Designing a minibinder against a bacterial aminotransferase domain protein

An exposed aspartate, midway along the acidic face of a helix, is the landmark of this site. It belongs to the target, a bacterial aminotransferase class I/class II large domain-containing protein, which is paired here with an 86-residue minibinder. All structures and binding outcomes below are computed predictions, not measurements.

Target sequence: MEISEVPYIRWAKSEGQLGRHLLTMSAVPPVDWDDIGLDPADLELFEFTPYGPTEVMADIEELWGIDPDGILLASSASHAHFCFGAALARPGETVVHEIPGYLPVVDALSVVGVKTVPFERHFEQRYRIDLEALARTLDEHQPALLLLTNLHNPSGVRLSQEEEQGIAALAEDHRCHVLVDEMYRPFLDPDPGPLSLRHPSIVSIGGLNKVHGVSQVRFGWGLATPQLVDRARRVLDSTTLHNSCLTDQVARAAMKRWQPLRARGLRFASDGWEIMRDWLQDQAIEVVDPAGGLVCFPRVPAHLGTDGDGLHRLCIEQGVNLTPGRFFGACDHVRIGFGLAPQQLLPALEALGRVISSG

Starting binder: GKKFEMKFSQLPMAMKKHNFPKSFPELYSDFLEEVSQEPVEFTLKETAIKFAEFVNKNKDKYGVPGLEGAKYKDGRLTSEVDPEPN

Predicted starting complex, target first:
């Protein structure tokens, strides 16, 4: 079995870096050492914690009431997601995933030899999950895994309480594990907490990447039952063995600053969405409003006579970069990141506006 | 003098729909170019106030009214406008 490319990740590392106006960004601007209250001179090159710092697990327990034995600490949210996905799905089993959706986590599971089946979340229904349609999909395909995001990547919409309850019921009724990427959930205020609290078959994936500005440190987690964490650790043992002690030390410091770092991230999200929302309305661009976070997923304006790839090409010619919707399974859309500081976002939208108006 | 009041995030479109001085869009674009080079990240409030400061510093160059006593309240940039010549 050949290992498939992860197309969006390959694009993001190359073409996604082009241009002076980067509306491809999906995390707040990075923090510095003072923001996390850590002097780099205090870092130690030797520190052994078999499955990561128990202090971080205690902080997570304090935040959301998760049993520390139900916490997998990993070398990123992507690593945590893979550990659970590879532990909970076997070759030839089916994984159901949302479309539009964050396809890299689906692509990553190709190494397990799973079959993938999409289920649609529709623009016209404001990306609400049609629980009856989802139930029929689970019934037909009998999947090992259901993959979701909350907030929804790429639209930024949130799961309603009814949807959370319905997903838990479906996990029970179909004996299906659910992996929910919740990297954007902490942008919600108040934070509703991890979906894993609703059912033992649900795993909540998180980390320090999007809200807290610690994205390049590569620290993440999965929140689940102790039994599921034990299974995921078997994959962790065979991949990274243990996390980097330097990463663990930075994460420990950052977790003690959870609330101030989150408050910083919320300011970028709030300022950015105010600018972006007004700009989208002024351009008469169709979008389902995000509930929070740093991205939105507008439809390409019809007058341009093209799709997300065409709009991307026009934008690049003018030094603007944004993410073609094909990477999320919706070619008539683009994802636009608005988590920039206003002095960066406003000129980027000026440039984008010139592209939109010239078509 | 006259009052200036609007959501700063809506200024670009307002300049295209209302009777702003002809040079105001150029002034705004020059402001964005200058402020985007600042190494310190600003909030929306700070950016709006810096815009008013830029207008006041450069009003004669662009032939625009000043924005005196600018402040940011409830998402809106407010100021007094210098009397227009003529």
């Amino acid at each position: 079995m050949e290992i498939s490319e992860v197309p969006y990740i390959r694009w993001a590392k190359s073409e996604g870096q082009l241009g002076r106006h980067l509306l491809t960004m999906s995390a707040v601007p990075p923090v510095d050492w003072d923001d996390i209250g850590l002097d780099p001179a205090d870092l130690e090159l030797f520190e052994f914690t078999p499955y990561g710092p128990t202090e971080v697990m205690a902080d997570i327990e304090e935040l959301w009431g998760i049993d520390p034995d139900g916490i997998l600490l990993a070398s990123s949210a992507s690593h945590a997601h893979f550990c659970f996905g590879a532990a909970l799905a076997r070759p030839g089993e089916t994984v159901v995933h949302e479309i539009p959706g964050y396809l890299p986590v689906v692509d990553a599971l190709s190494v397990v030899g799973v079959k993938t089946v999409p289920f649609e979340r529709h623009f016209e229904q404001r990306y609400r999950i049609d629980l009856e349609a989802l139930a029929r999909t689970l019934d037909e395909h009998q999947p090992a895994l259901l993959l979701l995001t909350n907030l929804h990547n790429p639209s930024g919409v949130r799961l309603s309480q009814e949807e959370e309850q319905g997903i838990a019921a479906l996990a029970e009724d179909h004996r299906c594990h659910v992996l929910v990427d919740e990297m954007y959930r902490p942008f919600l205020d108040p934070d509703p907490g991890p979906l894993s609290l609703r059912h033992p078959s649900i795993v909540s994936i998180g980390g320090l990447n999007k809200v807290h500005g610690v994205s390049q440190v590569r620290f993440g987690w999965g929140l689940a039952t102790p039994q599921l964490v034990d299974r995921a650790r078997r994959v962790l043992d065979s991949t990274t063995l243990h996390n980097s002690c330097l990463t663990d030390q930075v994460a420990r410091a950052a977790m003690k600053r959870w609330q101030p770092l989150r408050a910083r991230g919320l300011r970028f999200a709030s300022d950015g969405w105010e600018i972006m929302r007004d700009w989208l309305q002024d351009q008469a661009i169709e979008v389902v409003d995000p509930a929070g976070g740093l991205v939105c997923f507008p439809r390409v304006p019809a007058h341009l006579g093209t799709d997300g790839d065409g709009l991307h090409r026009l934008c690049i010619e003018q030094g603007v970069n944004l993410t073609p919707g094909r990477f999320f399974g919706a070619c008539d859309h683009v994802r636009i990141g608005f988590g920039l500081a206003p002095q960066q976002l406003l000129p980027a939208l000026e440039a984008l506006g010139r592209v939109i108006s010239s078509g | 003098g006259k009052k200036f009041e609007m959501k700063f995030s809506q200024l670009p479109m307002a300049m295209k729909k209302h009777n702003f001085p002809k040079s105001f869009p150029e002034l705004y674009s020059d402001f964005l170019e200058e402020v985007s080079q600042e190494p310190v990240e600003f909030t929306l409030k700070e950016t709006a106030i810096k815009f008013a400061e830029f207008v006041n510093k450069n009003k004669d160059k662009y032939g625009v009214p000043g924005l005196e006593g600018a402040k940011y309240k409830d998402g809106r940039l407010t100021s007094e406008v210098d009397p227009e010549p003529n």

That aspartate is Asp278, flanked by Glu274 and Asp282, and the binder's Lys7, Ser9 and Gln10 initially gather around it. Binder Leu44 lies against target Ile275 and Pro342, while the binder loop just before it runs past target Gln343 and a patch formed by Pro29, Phe268 and Ala341. Each mutant is compared with the current lead, the best design so far.

1. Given M13K, the model expects diminished binding. Met13, in the binder's first helix, rests against target Asp282. Lysine keeps that contact and adds a salt bridge, so the contacts do not explain the decline. The starting binder remains the current lead.

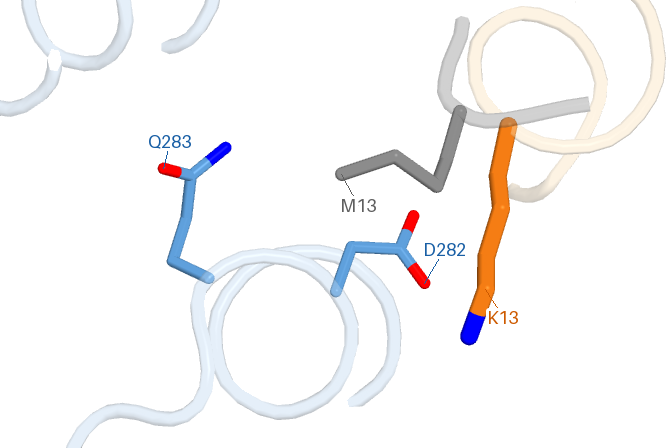
M13K beside target Asp282 and Gln283, with the old side chain gray, the new one orange and target residues blue. In every panel, a dashed line is a polar contact in that particular model; the text counts only contacts that most of the models share.

2. Together, M13H, E41D, F42N and G75H are predicted to be strongly affinity-reducing. In the current lead, binder Glu41 lies on the Phe268 patch and pairs with target Arg264, and binder Phe42 leans on target Gln343. The mutant cannot be placed reliably. Shortening both loop side chains may remove support, but no single substitution can be blamed.

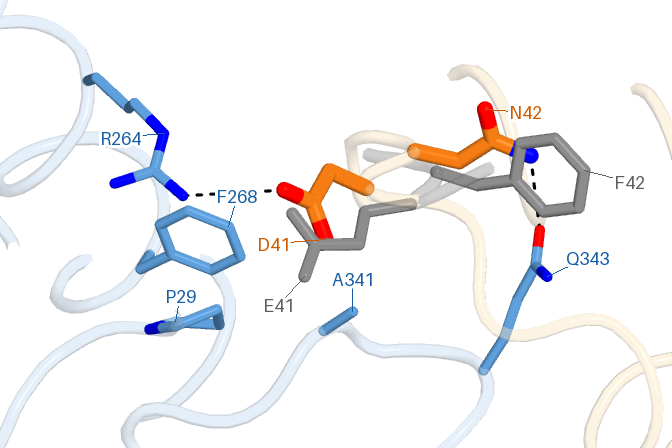
E41D and F42N with target Pro29, Arg264, Phe268, Ala341 and Gln343.

3. The mutant with S9T, Q10R, E41F and F42Y is modelled to engage the target more strongly than the current lead. In the first helix, Gln10 simply rests on target Asp278, whereas Arg10 adds salt bridges to Asp278 and Asp282 and a hydrogen bond to Gln281. In the loop, Phe41 gives up the Arg264 salt bridge but offers the nonpolar patch an aromatic ring. Binder Thr9 and Tyr42 preserve their predecessors' contacts. Elsewhere, binder Phe8 gains contact with target Leu346, and binder Ser36 loses its backbone hydrogen bond to Gln344. Better matching of charge and hydrophobicity plausibly helps, though the credit cannot be divided. All four substitutions are carried forward.

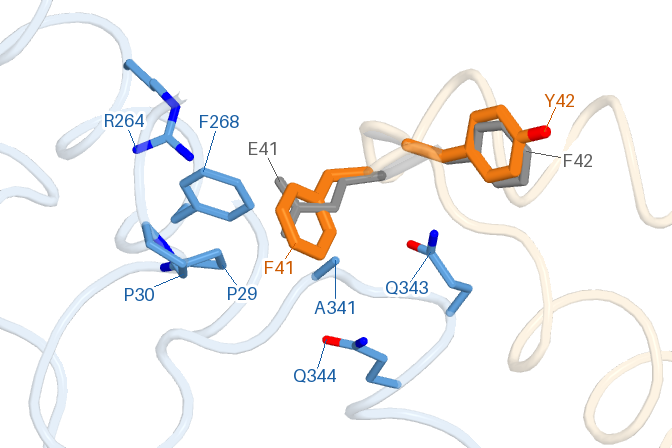
E41F and F42Y with target Pro29, Arg264, Phe268, Ala341 and Gln343.

4. Given E33D, E38K, F41Y and Y72R, the model expects greatly diminished binding. Glu33, in the second helix, forms a salt bridge with target Arg20 that aspartate loses, perhaps for lack of reach. Binder Tyr41 still covers the patch, and positions 38 and 72 are peripheral. Contacts also shift elsewhere, with binder Leu44 leaving target Pro342, so the cause is uncertain.

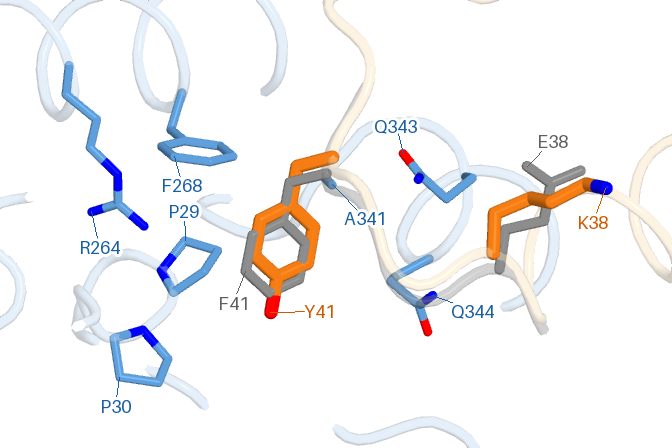
F41Y and E38K with target Pro29, Phe268, Ala341 and Gln343.

5. T43S is predicted to be roughly affinity-neutral. The binder's loop threonine rests on target Arg267, while serine only grazes Asp271 and Pro342. The Arg267 contact therefore seems to contribute little. The current lead keeps Thr43.

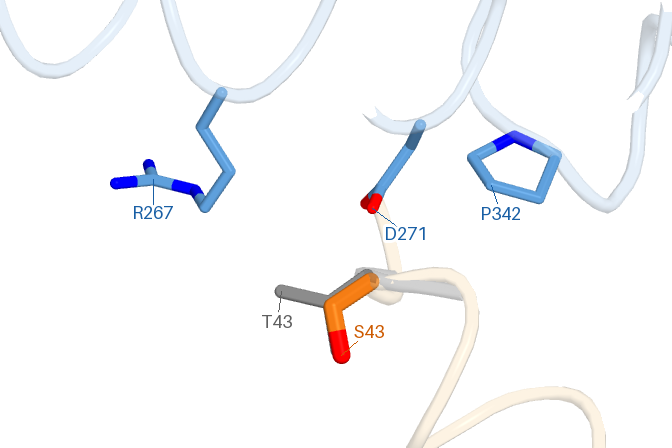
T43S with target Arg267, Asp271 and Pro342.

6. The K73E mutant is modelled to bind about as strongly as the current lead. This position in the binder's second strand makes no lasting target contact with either residue, which probably explains why reversing its charge is tolerated. Lys73 stays.

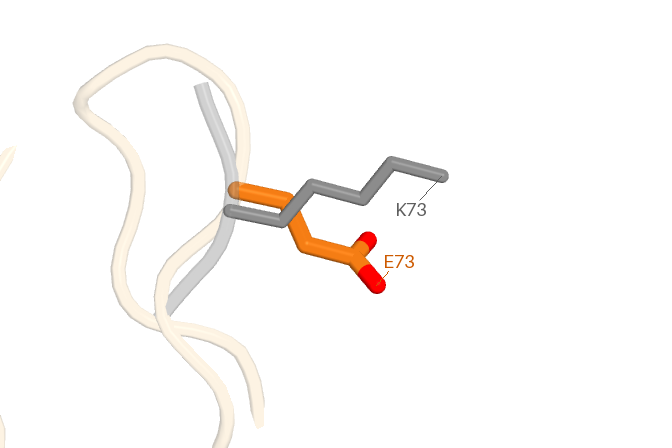
K73E, with no target residue near enough to draw.

7. Given T47V, the model expects improved binding. Thr47, in the third helix, only brushes target Pro342, Gln343 and Leu346, but valine settles against Gln343. Exchanging a hydroxyl for a methyl preserves the branched shape and probably suits these partly nonpolar surroundings. Val47 joins the current lead.

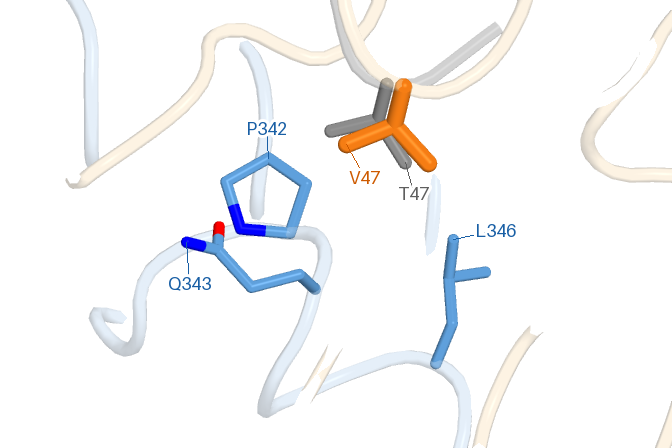
T47V with target Pro342, Gln343 and Leu346.

8. M13K, tried on the updated lead, is predicted to be about affinity-neutral. Lysine touches target Asp282 as methionine does, this time without a salt bridge, possibly because binder Arg10 already pairs with that aspartate. Lysine brings no predicted gain in either background, and Met13 stays.

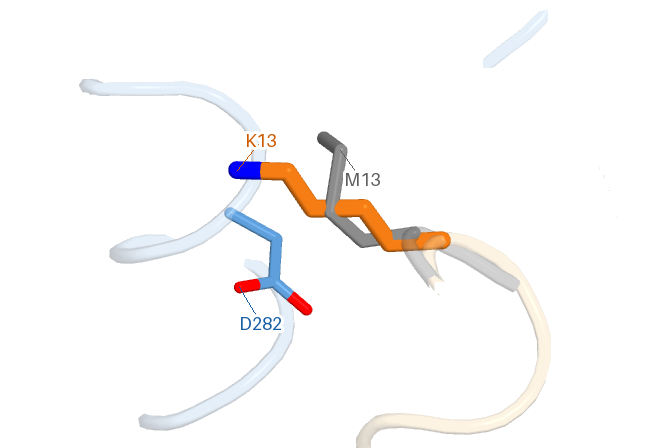
M13K beside target Asp282.

9. The mutant with M13R, E33K, Y42E and L44F is modelled to engage the target far less strongly than the current lead. It has no dependable bound position, so only the old contacts offer clues. Binder Leu44 fits among target Asp271, Glu274, Ile275 and Pro342, where phenylalanine may be too bulky, and binder Lys33 would face the like charge of target Arg20. Neither explanation is tested alone.

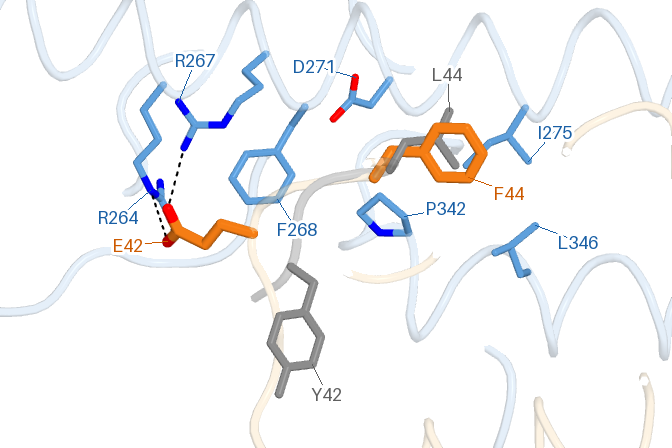
L44F and Y42E with target Arg264, Phe268, Asp271, Ile275 and Pro342.

10. Given V40E, the model expects diminished binding. Both residues hydrogen-bond to target Gln343 through the backbone, so the contacts leave the result unexplained. Valine may help the binder loop hold its shape, and it is retained.

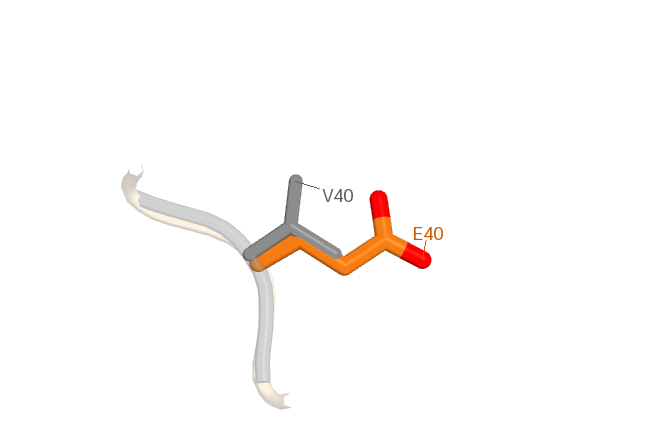
V40E, with no target residue within drawing range.

11. F4Y is predicted to be strongly affinity-reducing. Neither residue, in the binder's first strand, makes a persistent target contact, so the interface offers no explanation. One possibility is that the added hydroxyl disturbs the binder's own fold.

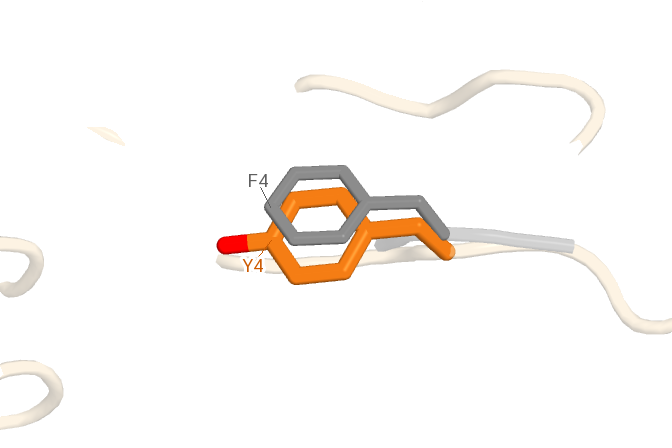
F4Y, with no target residue close enough to show.

12. The mutant with K7E, R10M, Y28R and F41V is modelled to bind far more weakly than the current lead. Binder positions 7 and 10 lose their salt bridges to the acidic helix, and Met10 also lacks the hydrogen bond to target Gln281. The smaller Val41 reaches only Phe268 of the patch, while binder position 28 remains marginal. Lost charge pairing and thinner packing probably both contribute.

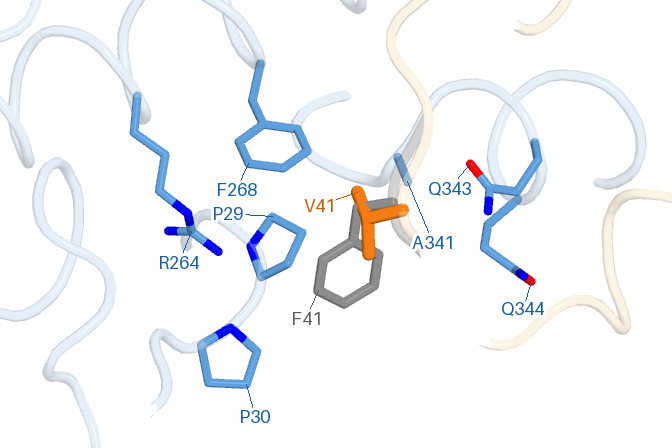
F41V with target Pro29, Phe268 and Ala341.

13. Given R10Q, M13Y, L32M and Y72T, the model expects greatly diminished binding. No trustworthy complex emerges. Glutamine cannot reproduce the salt bridges of binder Arg10, and methionine may fit target Leu346 and Pro347 less well than the second helix's Leu32 does, but these effects cannot be separated from the other changes.

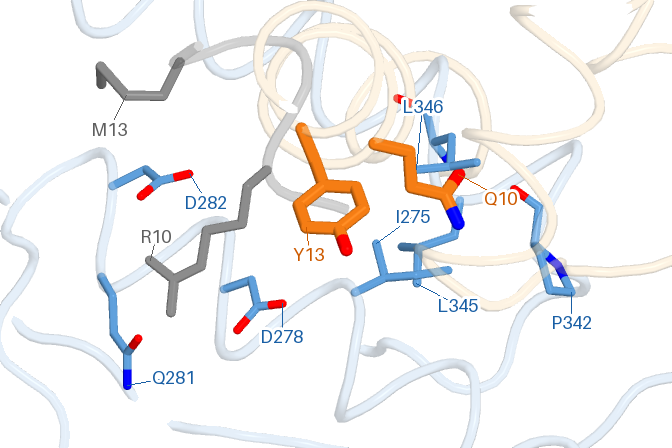
R10Q and M13Y, laid onto the earlier design's pose, with target Asp278, Gln281 and Asp282.

14. T9H is predicted to be affinity-reducing. Like threonine, histidine lies against target Glu274, Ile275 and Asp278 and hydrogen-bonds to Asp278. However, binder Arg10 loses its Asp278 salt bridge and Gln281 hydrogen bond, and binder Leu44 leaves Glu274. The larger ring seems to displace its neighbours, at a cost that a new contact between binder Phe41 and target Pro30 does not repay.

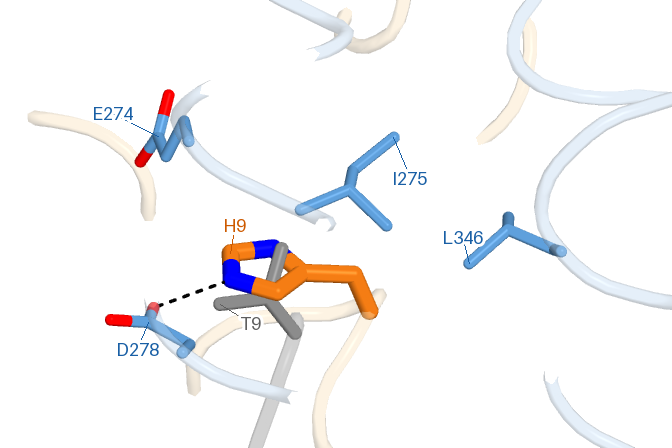
T9H with target Glu274, Ile275, Asp278 and Leu346.

The best design overall is mutant 7, which carries S9T, Q10R, E41F, F42Y and T47V. It is predicted to bind far better than the starting binder, and its interface is modelled with confidence.

Final binder: GKKFEMKFTRLPMAMKKHNFPKSFPELYSDFLEEVSQEPVFYTLKEVAIKFAEFVNKNKDKYGVPGLEGAKYKDGRLTSEVDPEPN

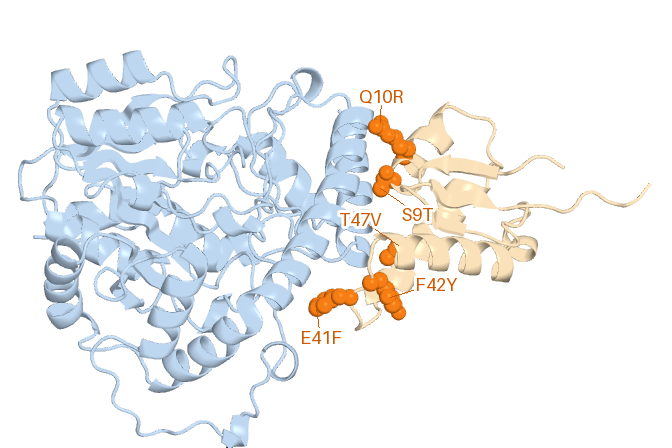
The whole final complex, with the target pale blue, the binder pale orange and side chains that differ from the start as orange spheres.

Against this target, the predictions favor positive side chains at binder positions 7 and 10, facing the acidic helix, with a small hydrogen-bonding residue at 9. They favor phenylalanine at 41 over the Phe268 patch, although the gains at 9, 10, 41 and 42 appear only as a group. Valine at 47, against target Gln343, is the one substitution predicted to help by itself. The favored binder also keeps Leu32 and Leu44 for nonpolar packing, Glu33 opposite target Arg20, and backbone hydrogen bonds from Val40 and Tyr42 to target Gln343. The predictions discourage histidine at 9, glutamate at 40 and tyrosine at 4, and they give no reason to replace Met13 with lysine, even beside an aspartate.